# Fitting a minibinder to an acidic β-sheet protein

A β-sheet surface poses several chemical problems at once. Backbone groups along an exposed edge need hydrogen-bond partners, while nonpolar, hydroxyl and charged side chains lie close together on the faces, and any polar group that a binder buries must be compensated for the water it loses. The target here was a glutamate-rich type 1 periplasmic binding fold superfamily protein from Bacillales.

Target sequence: MKHTWIISLTSLLFILTACAPEAEIGHIEEETEIFLFSEGGDASISLNALMNNQSERPSDELILHLEVNDEEARDLFSEPELLTESEDETFAIGGGERFMVSETYLLDEAPEDPETLSGVIDGVIINEDGEEVYRFTFDQVEEA

Starting minibinder, 63 residues: RRAASIRFRLPEGDDFPLELAEQFLQAIPQTSDRRHRRFYFAQYQHLLRRYEERRAEEERRRQ

Here is the predicted structure of the unmutated complex.
């Protein structure tokens, strides 16, 4: 009777060690950028992010949340919550795969110096439980 | 206000600029908003430039 439970504890230890590690979410800096376009009084900003999963395990469903971390940069947008992404646009990144997100927003006006946009927007990757699993910053600024 | 949202997997390979550029190109005829067409075309041109720059850099490394 008692010896059968010892075997069960050993099996439980193997189960715990067999649990796959969590997905390793990251991004590719070279392909992550802010693209600013302005012409004839019209302006837009595009946030291009190439994310990856460096593990062999597929990720859970994820949400990319875009945060403006600079109050002066917030003045460029007509509605700050426009940078809060829709929760119904979840995605998963397969093991060893990459995932592209490109979001384009209208601006009330073009910034006088586009380089002031460098580092003012964070990409926050959140799982369905609301936990932050990865965070990066949009450092590269390109204009047309 | 959000003017575009584009999302796709890149399981393997390195054609991200071309795939995103194609998405913006395909969006142009689907909208009647003149400002959106300008934004999409600007993105398309930007991404093609990035792709061409990457190809040129790769060729230089082979030499």

All structures and binding outcomes described here came from computational prediction, not from measurement.

In the starting model, the binder's strand paired with the target strand running from Arg98 to Leu106, and two binder helices lay against the adjoining surface. Each mutant was made from, and compared with, the best design up to that point, called the baseline.

## Gln43Val

Gln43Val, in the binder's second helix, came out behind in the prediction. Glutamine had rested against target Phe35 and hydrogen-bonded to target Ser46. Valine kept the Phe35 contact but had no polar group for the serine, a likely reason for the setback. Binder His46 also lost its hydrogen bond to target Glu33.

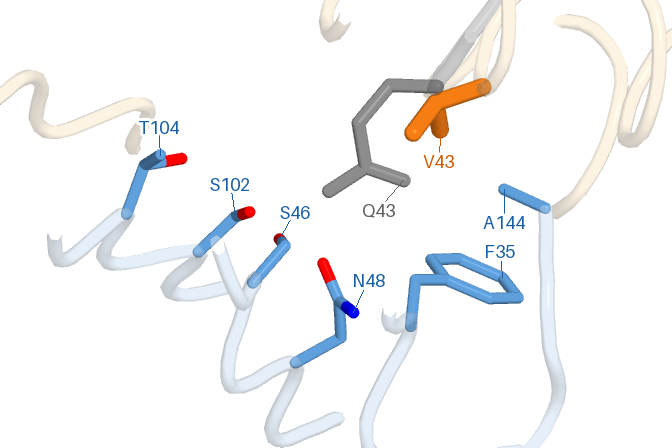
Gln43Val, with the old side chain in gray, the new one in orange, and target residues, including Phe35, Ser46 and Asn48, in blue. Throughout, dashed lines are the polar contacts of just the one model drawn; only those that persist from model to model count as bonds in the text.

## Phe39Glu

One turn earlier in that helix, Phe39Glu was computed to be unfavorable. The ring had covered target Phe37, Asp42, Ala43, Ser44 and Leu106. Glutamate retained only Phe37 from this patch, and its new hydrogen bond to target Ser46 apparently did not repay the lost packing.

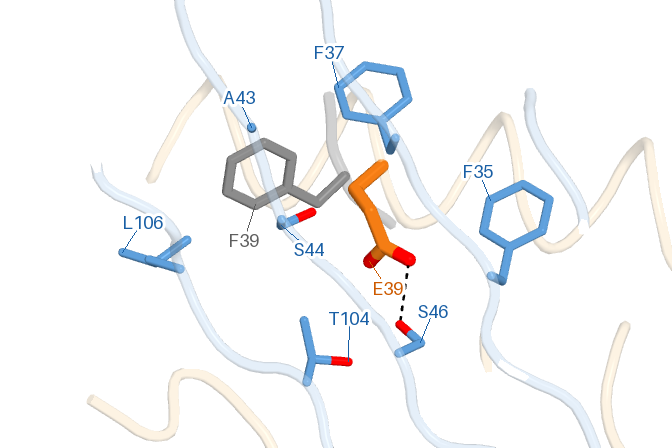
Phe39Glu among target residues including Phe37, Ser44, Ser46 and Leu106.

## Phe39Gln

The Phe39Gln mutant was predicted to bind more weakly than the baseline. Glutamine hydrogen-bonded to the target's Ser44, Ser46 and Phe35 backbone and touched target Thr104, but gave up the ring's broad coverage. Since neutral and charged replacements both fell behind, loss of the aromatic surface was a better explanation than charge alone.

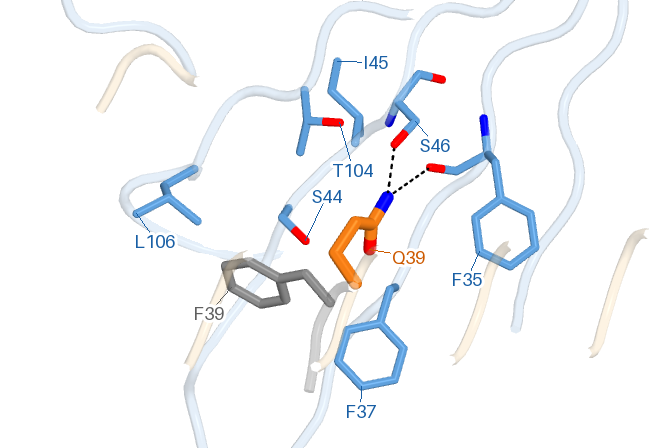
Phe39Gln with target residues including Phe35, Ser44, Ser46 and Thr104.

## Phe24Met

Phe24Met, in the binder's first helix, was predicted to be severely damaging. Phenylalanine had only grazed target Ser102 and Thr104, and methionine still grazed Ser102, so the contacts did not explain so large an effect. The ring may have supported the binder's own fold.

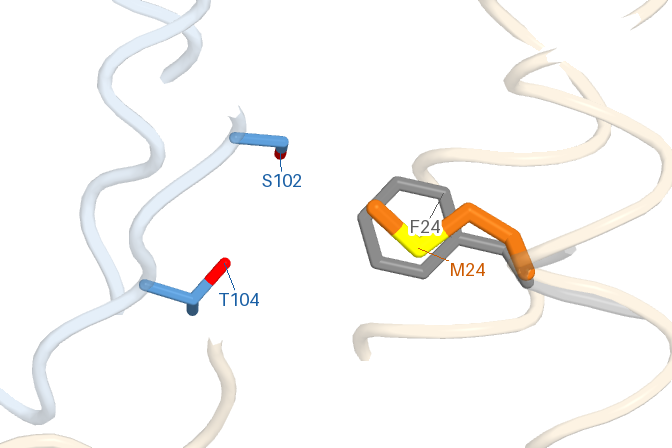
Phe24Met beside target Ser102 and Thr104.

## Ala4Val

In the binder's strand, Ala4Val was predicted to be tolerated, without a clear gain. Both residues hydrogen-bonded to target Thr104 through the backbone, and the larger side chain found no new partner. The starting design remained the baseline.

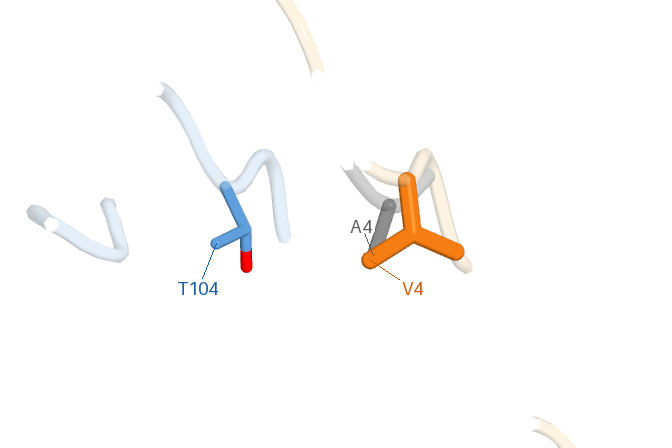
Ala4Val opposite target Thr104.

## Ser5Arg + Arg9Pro + Leu10Val

Ser5Arg + Arg9Pro + Leu10Val, spanning the binder's strand and the following loop, came out ahead in the prediction. Serine had hydrogen-bonded to target Glu103, whereas arginine formed salt bridges with both target Glu89 and Glu103. Proline preserved the old arginine's contact with target Phe99. Valine kept leucine's backbone pairing and packing with target Arg98 and also reached target Leu50, Phe99 and Met100.

Charge pairing and wider nonpolar contact could both have helped, although binder Arg2 and Arg7 each gave up a salt bridge. No mutation was tested alone, and all three entered the baseline together.

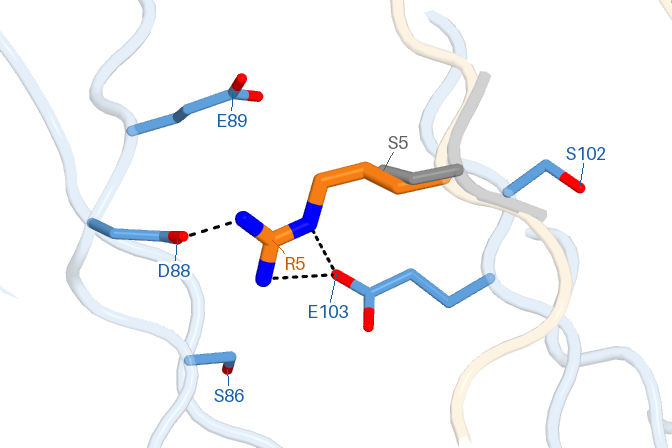
Ser5Arg with target residues including Asp88, Glu89 and Glu103.

## Arg38Phe

Arg38Phe, in the second helix, was predicted to weaken binding. Arginine had formed salt bridges with target Glu39 and Asp42 and a hydrogen bond to the Glu39 backbone. Phenylalanine merely brushed target Phe37, probably a poor exchange in so acidic a neighborhood.

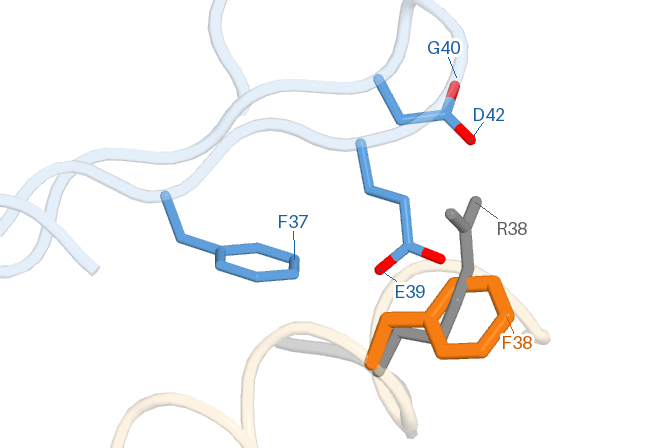
Arg38Phe near target Phe37, Glu39, Gly40 and Asp42.

## Ala3Val

At the start of the binder's strand, Ala3Val was predicted to be advantageous and joined the baseline. Alanine had contacted only target Thr104. Valine kept that backbone pairing and extended the packing to target Tyr105 and Leu106, although binder Arg1 lost its hold on Leu106. Branched side chains like valine's generally suit strands, but the contrast with Ala4Val suggested that reaching the target mattered more.

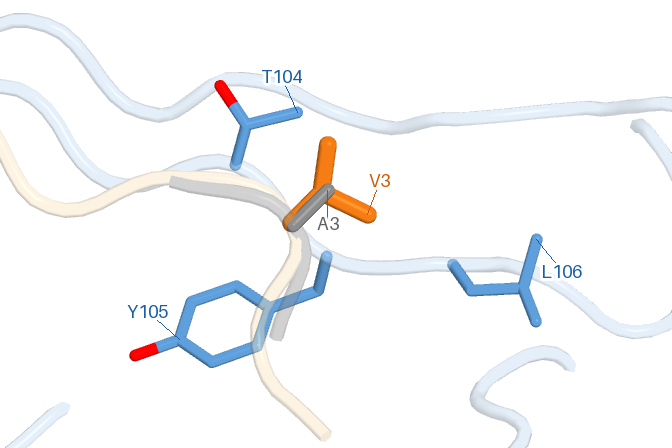
Ala3Val against target Thr104, Tyr105 and Leu106.

## Arg1Pro + Asp14Glu + His46Val

The combination Arg1Pro + Asp14Glu + His46Val was computed to be unfavorable. At the binder's N-terminus, proline traded a backbone hydrogen bond to target Glu79 for packing there, and paired with target Leu106. In the loop after the strand, glutamate kept aspartate's backbone hydrogen bond to target Arg98. In the second helix, valine touched target Phe35 and Ala144 but lost histidine's hydrogen bond to target Glu33 and its contact with target Glu142. That loss was a plausible cause, though the effects could not be separated.

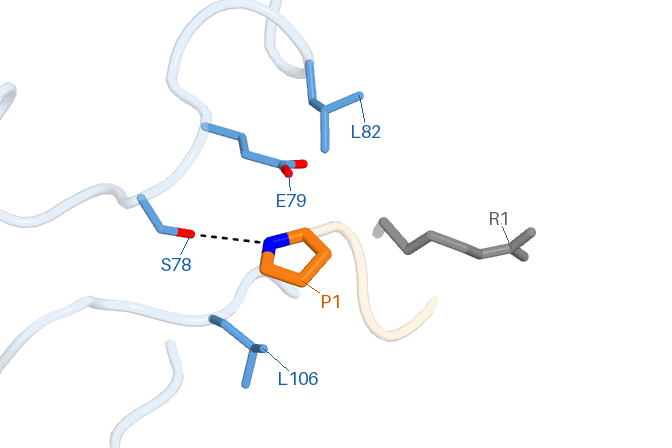
Arg1Pro near target Ser78, Glu79, Leu82 and Leu106.

## Arg1Lys

Arg1Lys came out level with the baseline in the prediction and was not kept. Lysine preserved the hydrogen bond to target Glu79 and added others to target Ser78 and Leu106. All used the binder's backbone, suggesting little role for this terminal side chain.

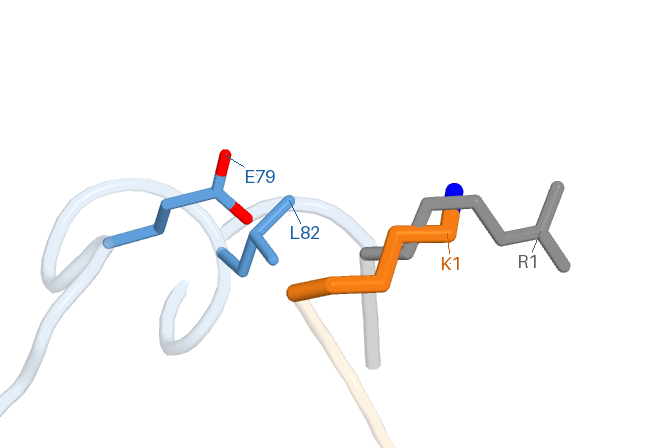
Arg1Lys beside target Glu79 and Leu82.

## Asp14Ser

The loop mutation Asp14Ser was computed to be neutral and was set aside. Aspartate's backbone hydrogen bond to target Arg98 gave way to a glancing contact, so that bond seemed to contribute little.

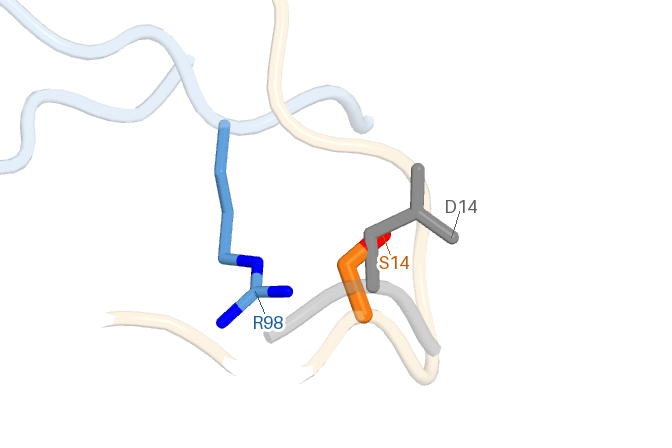
Asp14Ser beside target Arg98.

## Arg54Glu

Late in the second helix, Arg54Glu was predicted to be tolerated, and the baseline stood. A salt bridge with target Glu31 became a close approach of two negative charges. The contacts did not explain this indifference, though water may screen charges at the rim of an interface.

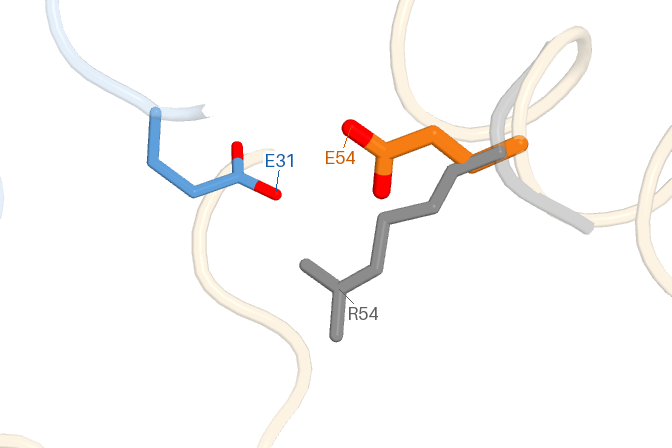
Arg54Glu near target Glu31.

## Leu20Glu

Leu20Glu, in the first helix, came out far behind in the prediction. Leucine had lain against target Met100 and Ser102, whereas glutamate found no lasting partner, and binder Phe16 lost contact with target Glu31. A carboxylate is costly to remove from water, which probably made it a poor substitute at this packing position.

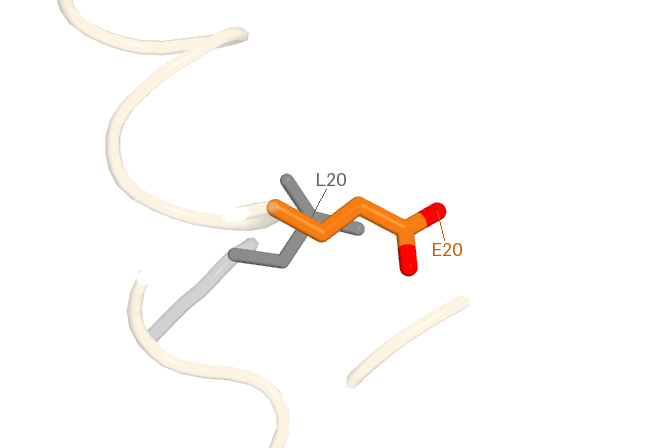
Leu20Glu, with the old binder laid onto the new pose and no target residue near enough to draw.

## Gln43Leu

With Gln43Leu in its second helix, the binder was predicted to bind much more weakly. Leucine still rested on target Phe35 and Ser46 but could not reproduce glutamine's hydrogen bonds to target Ser46 and Asn48. Together with Gln43Val, this suggested that filling the space was insufficient without a polar group.

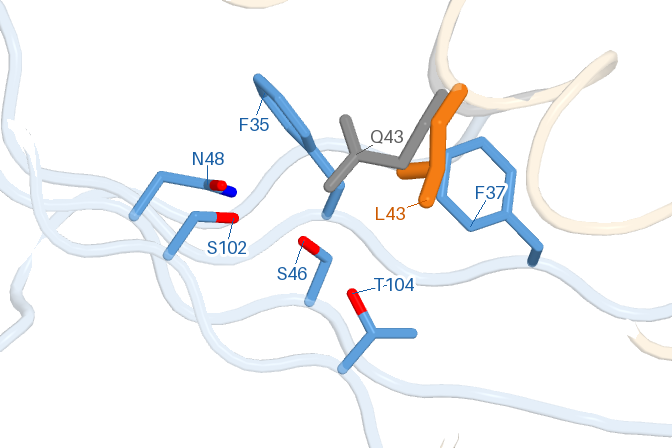
Gln43Leu among target residues including Phe35, Ser46 and Asn48.

## Arg2Ile

Just before the binder's strand, Arg2Ile left the prediction essentially unchanged and was not adopted. Both residues lay against target Tyr105. Isoleucine exchanged a salt bridge with target Glu85 for nonpolar contact with target Leu82, apparently an even trade.

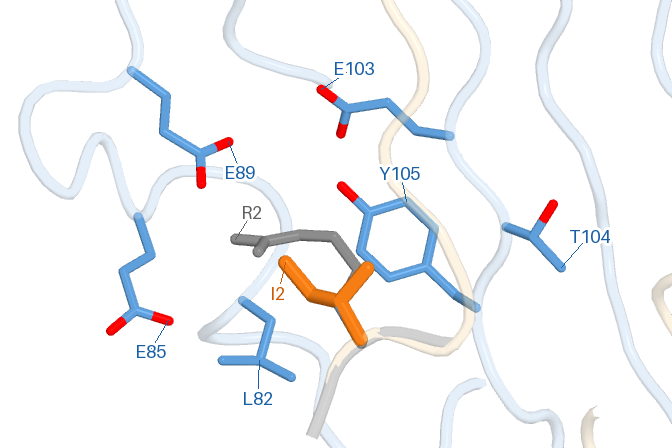
Arg2Ile with target residues including Leu82, Glu85 and Tyr105.

## His46Leu

His46Leu, in the second helix, was computed to be strongly unfavorable. Histidine had fitted against target Glu33, Phe35 and Glu142 while hydrogen-bonding to Glu33. Leucine retained only Phe35, and nearby binder Gln43 lost both its packing and its hydrogen bond to target Asn48. A flat, polar ring seemed better matched to this mixed aromatic and acidic patch.

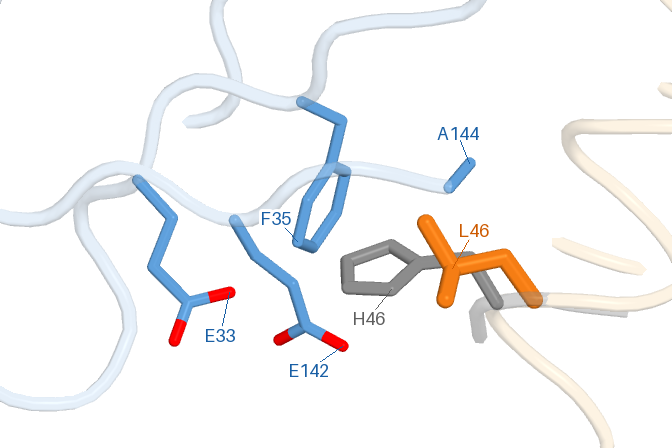
His46Leu beside target Glu33, Phe35, Glu142 and Ala144.

## Phe8Glu

The strand mutant Phe8Glu was predicted to bind more tightly and became the baseline. Glutamate kept phenylalanine's backbone pairing and packing with target Met100, so its own contacts did not explain the gain. Elsewhere, binder Phe16, Glu19 and Leu20 gained contacts with target Ala49, Met100 and Asn48, respectively, while binder Arg7 and Val10 lost some packing. Removing the bulky ring may have let the first helix settle closer to the target.

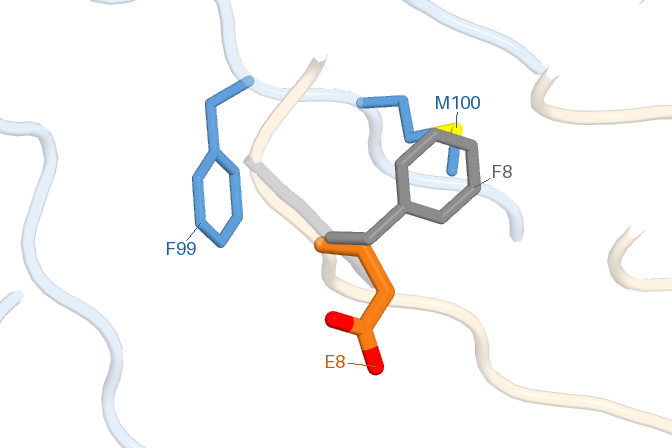
Phe8Glu opposite target Phe99 and Met100.

## Ile6Val + Arg35Lys + His46Trp

Ile6Val + Arg35Lys + His46Trp came out behind in the prediction. In the strand, valine kept isoleucine's pairing and packing with target Ser102 and added target Met100. In the second helix, lysine preserved arginine's salt bridge to target Asp42 but lost contact with target Leu106, while tryptophan reproduced histidine's contacts, including the hydrogen bond to target Glu33. These modest differences did not clearly explain the result or single out one mutation.

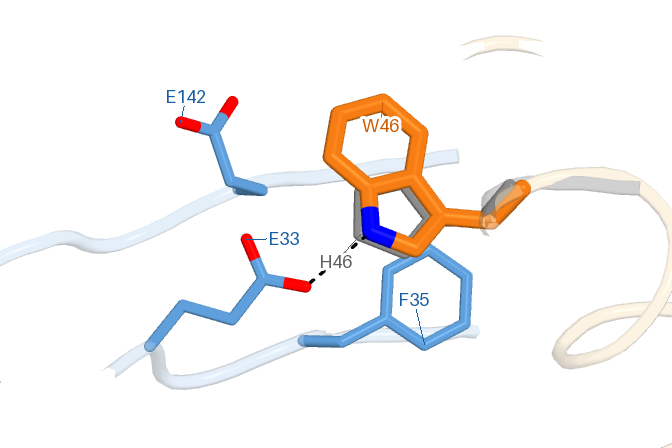
His46Trp beside target Glu33, Phe35 and Glu142.

## The final design: Ala3Val + Ser5Arg + Phe8Glu + Arg9Pro + Leu10Val

The best design came out far ahead of the start in the prediction, with a confidently modelled interface. All its mutations lay in or just after the binder's strand.

Final sequence: RRVARIREPVPEGDDFPLELAEQFLQAIPQTSDRRHRRFYFAQYQHLLRRYEERRAEEERRRQ

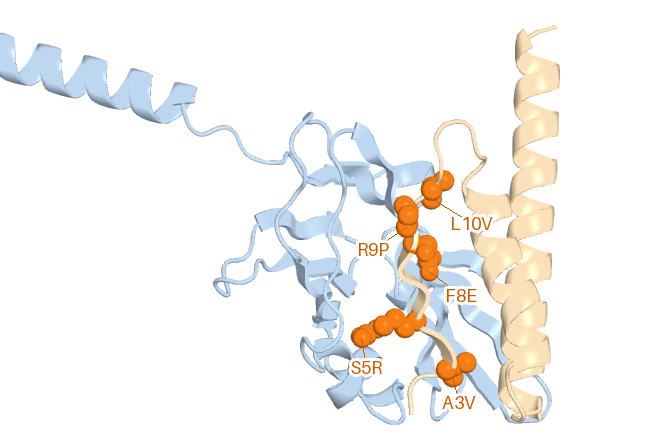
The final complex, with the target in pale blue, the binder in pale orange, and side chains that differ from the start as orange spheres.

## What the target asked of a binder

The predictions favored a strand paired with the backbone of target Arg98, Met100, Ser102 and Thr104, with valine at binder position 3 to reach target Tyr105 and Leu106. They also favored binder Arg5, Pro9 and Val10 as a set, combining positive charge near target Glu89 and Glu103 with nonpolar packing around target Phe99 and Met100. At binder position 8, glutamate was preferred to phenylalanine.

On the binder's helices, the predictions favored nonpolar Leu20 against target Met100, cationic Arg38 beside target Glu39 and Asp42, and aromatic Phe39 over the patch around target Phe37. Hydrogen-bonding side chains were preferred farther along, with binder Gln43 meeting target Ser46 and Asn48 and binder His46 meeting target Glu33. Binder positions 1, 2, 4, 14 and 54 tolerated the single mutations tried.

The changes to avoid in the binder, according to the predictions, were a carboxylate at position 20, loss of the positive charge at 38, polar replacements at 39, aliphatic side chains at 43 or 46, and removal of the ring at 24, even though it scarcely touched the target.